A tryptophan on one helix of the target, a transglycosylase SLT domain-containing protein from Sutterellaceae, lay against two helices of the starting design, an 86-residue minibinder. Every structure and every effect on binding described here was a computed prediction, not a measurement.

Target sequence: MIPLTHKIASALVGFLICAFQPVFADCFDIHGRNFGVAPDLLRAIAITESSGNPSALAGPKCSQDIGLMQINSQWLSKWNLSKSELLSNACLNIEVGARILKDNLMRFENPWEAVGAYNAGCSRLKGQDCTDARQKYAWRVFKNLQSLDDKTREKLKAIAS

Starting binder: MSRRRRRRLFSGDESADELNEEFNRKMQQAKEMLTELGIDVDDEELLRFVFFRLMEGDGIDPDDEDDEEDLEEIKEEIRERLRRRR

That tryptophan, W139, formed a largely hydrophobic surface with target residues P111, W112, F142 and L145. All substitutions were in the binder, and each variant was compared with the parent sequence, the best design up to that point.

The first variant combined F to S at position 23, M to Y at position 27 and M to T at position 55. F23 had touched target W112, F142 and L145; M27, W139 and F142; and M55, W112. The variant ranked better and became the parent sequence. S23 reached only F142, Y27 and T55 kept their predecessors' partners, and some contacts elsewhere disappeared. Tyrosine may have suited its aromatic neighbors, but no substitution was isolated.

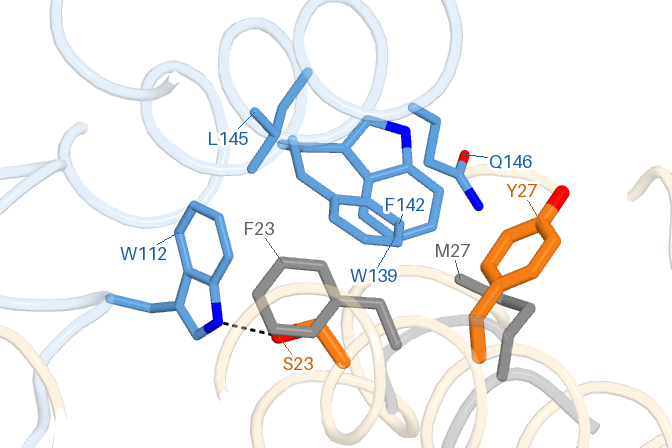
Substitutions M to Y at position 27 and F to S at position 23 near target W112, W139 and F142, with old side chains gray, new ones orange and target residues blue. The close-ups each come from a single predicted structure, whose polar contacts are dashed; the discussion ignores those that don't recur across predictions.

L to K at position 47 replaced a second-helix leucine that rested on target W139. The calculation strongly disfavored it. Lysine hardly reached the indole ring, suggesting that leucine had supplied useful hydrophobic cover.

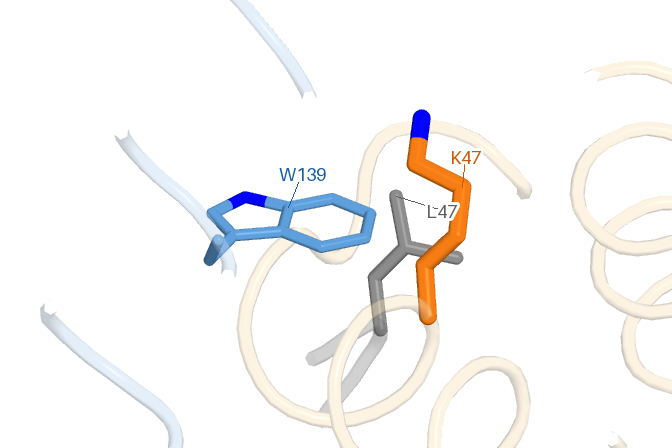
L to K at position 47, beside target W139.

Next door, R to V at position 48 removed an arginine lying against target W139 and the like-charged K136. This variant ranked far lower. Valine touched W139 and Q135, but any relief of repulsion evidently did not compensate, perhaps because a short, β-branched residue covered less and suited the helix poorly.

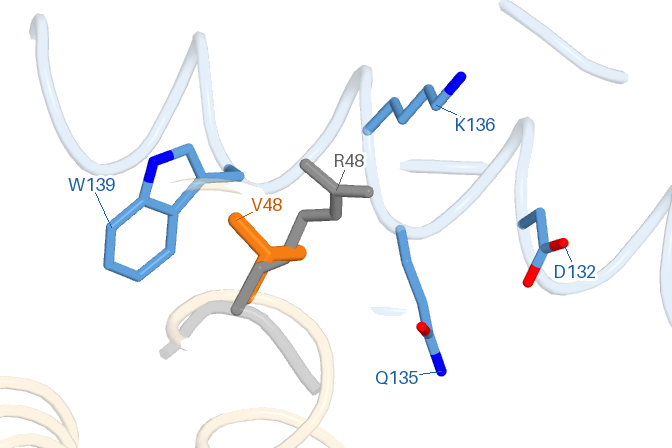
R to V at position 48, with target Q135, K136 and W139.

A to G at position 16 altered a first-helix residue that by then had no stable target contact. Predicted to bind better, it was carried forward. Glycine only grazed target D40, and binder D17 approached that same negative charge, so the contacts did not explain the gain.

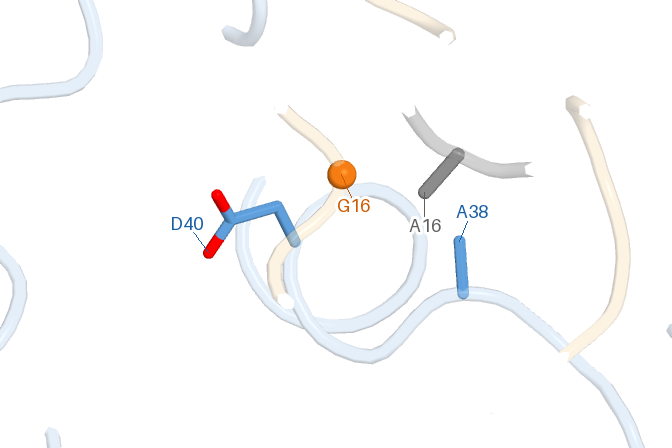
A to G at position 16, near target A38 and D40.

Another variant joined L to V at position 9, E to H at position 44 and E to P at position 56. L9 and E56 had brushed target A38 and N110, respectively, while E44 hydrogen-bonded to W139. It ranked far worse. Histidine lost that bond, V9 had no lasting partner, and P56 still skimmed N110. Binder F10 also lost its backbone hydrogen bond to target A38. Either missing bond could have contributed.

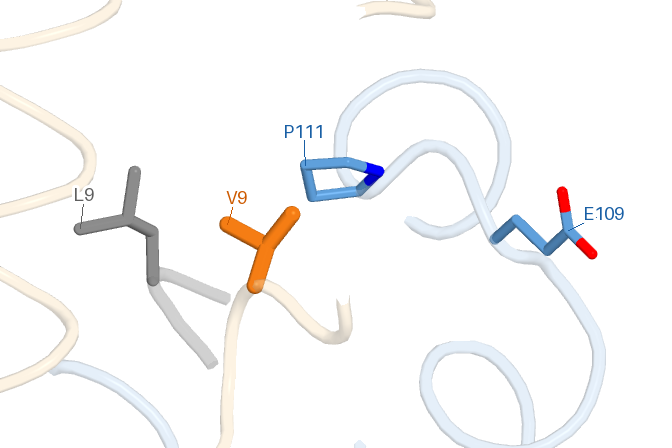
L to V at position 9 near target E109 and P111, with the old binder overlaid on the new pose.

F to D at position 10 came with R to L at position 48 and F to V at position 52. Besides its backbone bond, F10 had contacted target L41, P111, W112 and V115. R48 lay against K136 and W139, and F52 against W112, Q135, A138 and W139. The combination was heavily disfavored by the calculation. The binder could no longer be placed reliably, plausibly because two aromatic anchors were gone and a carboxylate had replaced one in hydrophobic surroundings.

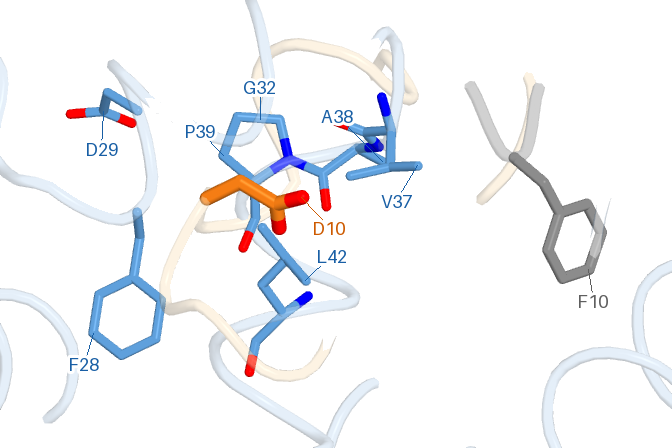
F to D at position 10 near target V37, A38 and P39, with the variant superimposed on the earlier pose.

Then came N to I at position 20, N to F at position 24 and R to K at position 48. N20 had lightly touched target L145 and Q146, N24 hydrogen-bonded to Q146, and R48 still met K136 and W139. This set was expected to enhance affinity and became the parent sequence. In a shifted pose, I20 met target A38 and L145, F24 covered F142, L145 and Q146, and K48 retained W139 without crowding K136. Binder S23 gained a hydrogen bond to W112, while F10 lost its backbone bond. Broader hydrophobic coverage probably helped, though the contributions could not be separated.

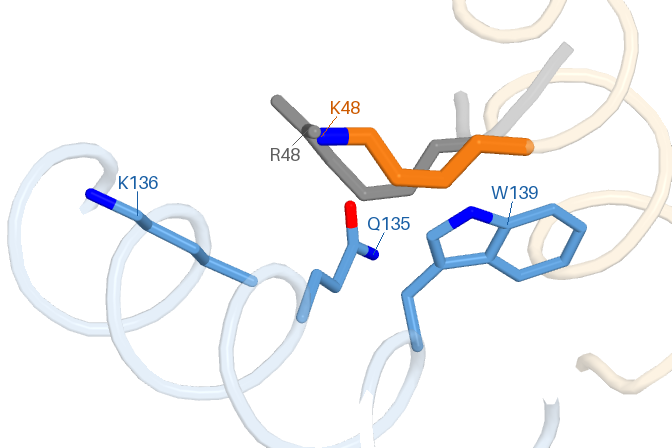
R to K at position 48, alongside target Q135, K136 and W139.

I to T at position 20 and F to L at position 24 altered those new contacts around target L145, while E to L at position 44 removed a hydrogen bond to W139 and a salt bridge to K143. The result ranked much lower. T20 lost target A38, L24 lost L145, and L44 offered W139 only nonpolar contact. Thinner packing and missing polar interactions were both likely costs.

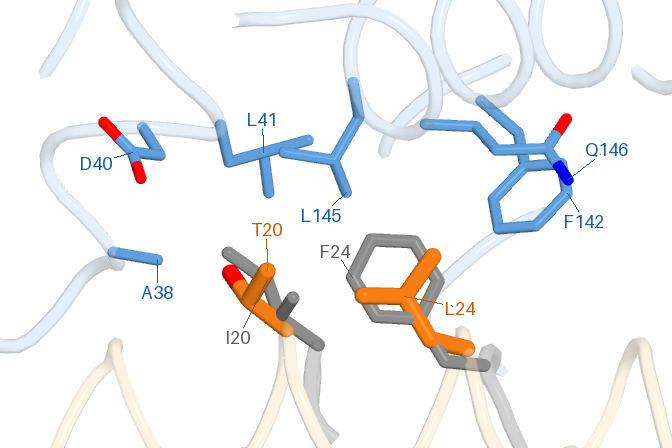
F to L at position 24 and I to T at position 20, facing target A38, F142, L145 and Q146.

E to W at position 22 changed a first-helix residue without a consistent target partner. The variant ranked higher and was kept. The tryptophan settled against target P111, probably extending the interface through the favorable pairing of an aromatic face with a proline ring.

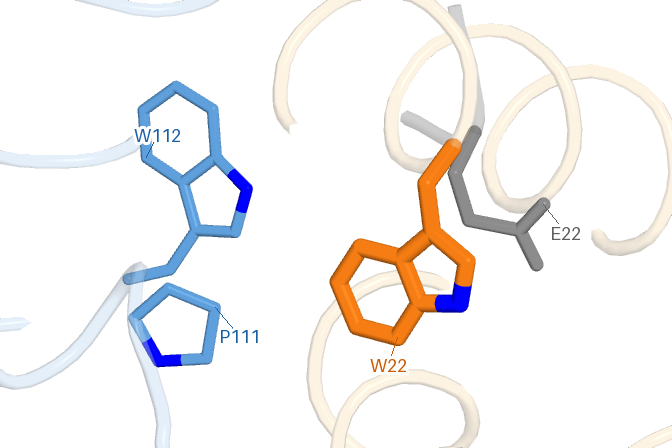
E to W at position 22, near target P111 and W112.

S to A at position 11, Q to E at position 28 and E to R at position 32 were tested together. Only S11, in a loop, had reached the target, grazing L105. The ranking hardly moved, and the parent sequence stayed. None of the new residues engaged the target, which probably explained the indifference.

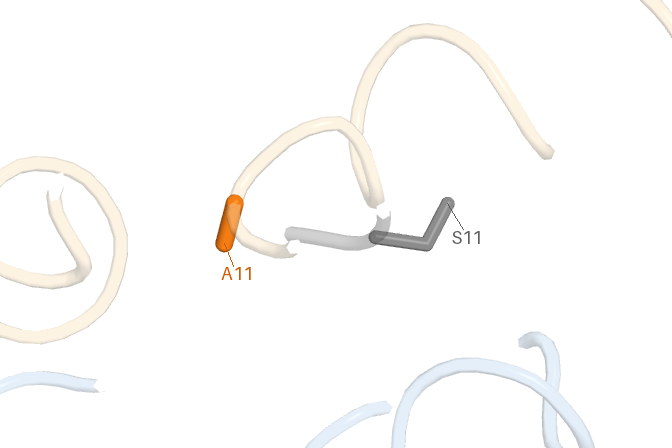
S to A at position 11, with the old binder overlaid on the new pose and no target residue close enough to draw.

S to A at position 11 recurred with L to A at position 46 and D to G at position 58, two sites lacking stable target contacts. Predicted binding was about the same, so the variant was not adopted. A11 skimmed target L105 and M106, G58 brushed E109, and binder T55 hydrogen-bonded to N110, all apparently minor additions.

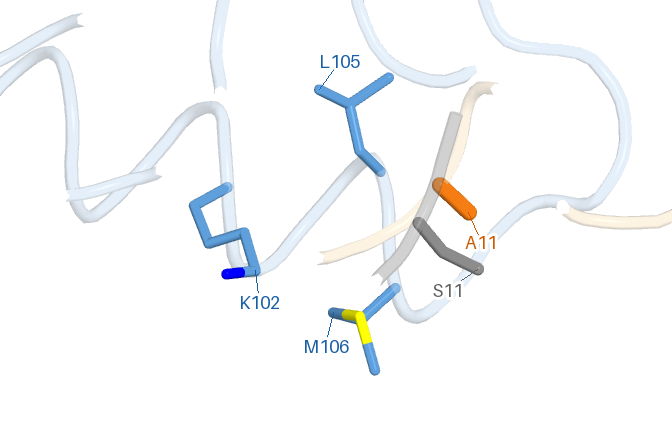
S to A at position 11, beside target K102, L105 and M106.

F to K at position 10 accompanied S to A at position 11 and T to R at position 35. By now F10 only grazed target L105 and P111, S11 grazed L105, and T35 had no regular partner. The variant ranked level with the parent sequence, which was retained. No new side chain held a contact. The earlier pose shift had presumably made F10 dispensable.

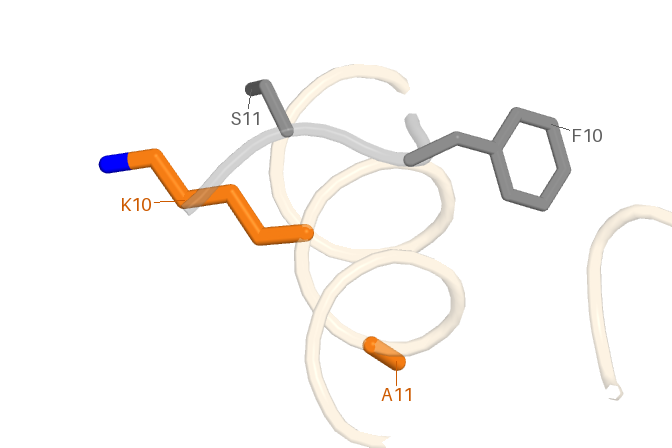
F to K at position 10 and S to A at position 11, with the old binder superimposed on the new pose.

S to Y at position 15 enlarged a loop residue in slight contact with target G36. The calculation showed no clear preference, leaving the parent sequence in place. Y15 hydrogen-bonded to the backbones of target G36, A38 and L105 and leaned on K102 and L105. Why this brought no gain was unclear.

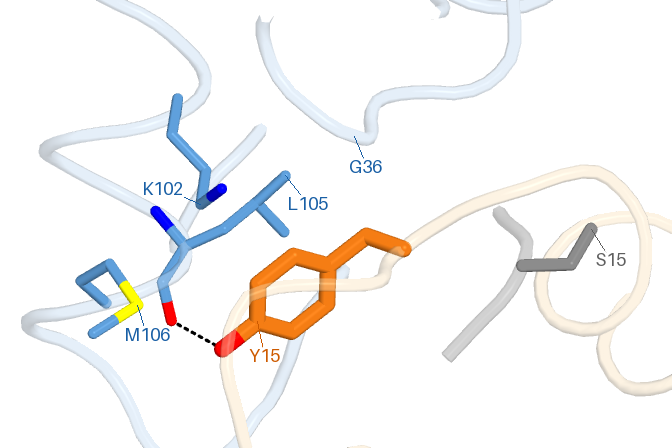
S to Y at position 15 near target G36, K102 and L105, with the old binder overlaid on the new pose.

G to A at position 12 changed a loop glycine whose backbone hydrogen-bonded to target K102. Expected affinity was essentially unchanged, and glycine stayed. Alanine lost the bond, suggesting that it had contributed little.

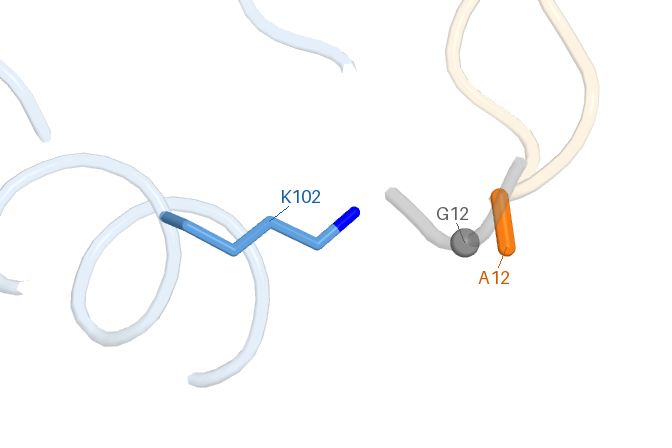
G to A at position 12, next to target K102.

Y to D at position 27, E to T at position 44 and F to I at position 51 all involved neighbors of target W139. Y27 had also touched F142 and Q146, E44 had paired with K143, and F51 had contacted W112 and F142. The variant was predicted to bind far worse. The pose shifted, D27 left W139, T44 lost both polar interactions, and I51 lost W112. Stripping aromatic cover while placing a charge near F142 probably added to the cost of losing the glutamate.

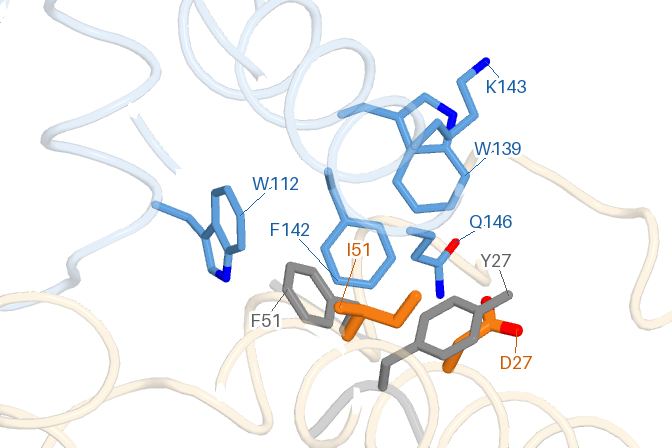
F to I at position 51 and Y to D at position 27, around target W112, W139 and F142.

V to A at position 50 trimmed a second-helix residue with no persistent target contact. It ranked about the same and was not kept. Alanine likewise stayed clear of the target. The salt bridge from binder E44 to target K143 disappeared, hinting that it was not essential.

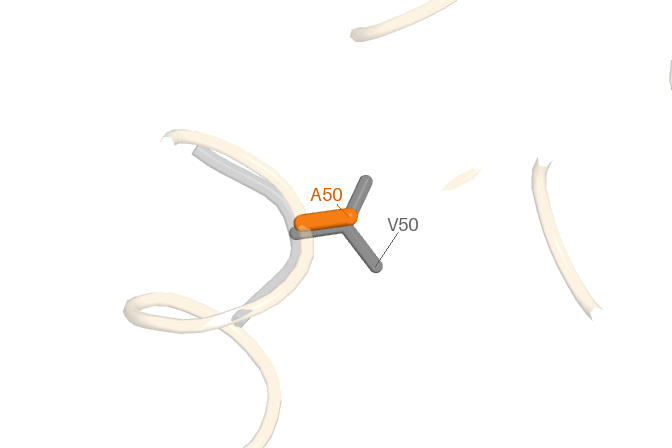
V to A at position 50, with no target residue near enough to show.

The best design overall carried G16, I20, W22, S23, F24, Y27, K48 and T55. It ranked far better than the start, and its interface was predicted with confidence.

Final binder: MSRRRRRRLFSGDESGDELIEWSFRKYQQAKEMLTELGIDVDDEELLKFVFFRLTEGDGIDPDDEDDEEDLEEIKEEIRERLRRRR

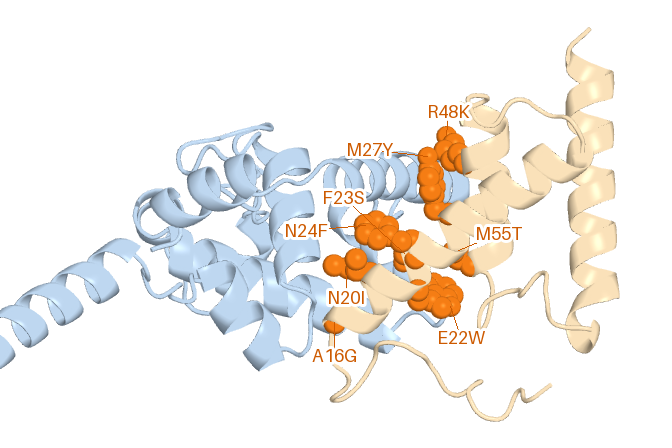
The final complex, with the target pale blue, the binder pale orange and side chains that differ from the start as orange spheres.

The predictions favored broad hydrophobic coverage from two binder helices. On the first, L19 and W22 met target P111, I20 and F24 covered L145, Y27 spanned W139 and F142, and the small S23 hydrogen-bonded to W112. On the second, aromatic F51 and F52 bridged both target tryptophans, while W139 appeared best served by leucine at position 47, a long basic residue at 48 and a hydrogen-bonding glutamate at 44. Several of these preferences rested on combined substitutions. The calculation disfavored variants that put charge in place of engaged hydrophobic residues or shrank the side chains around W139 and F142, and it gave little reward for extra loop contacts.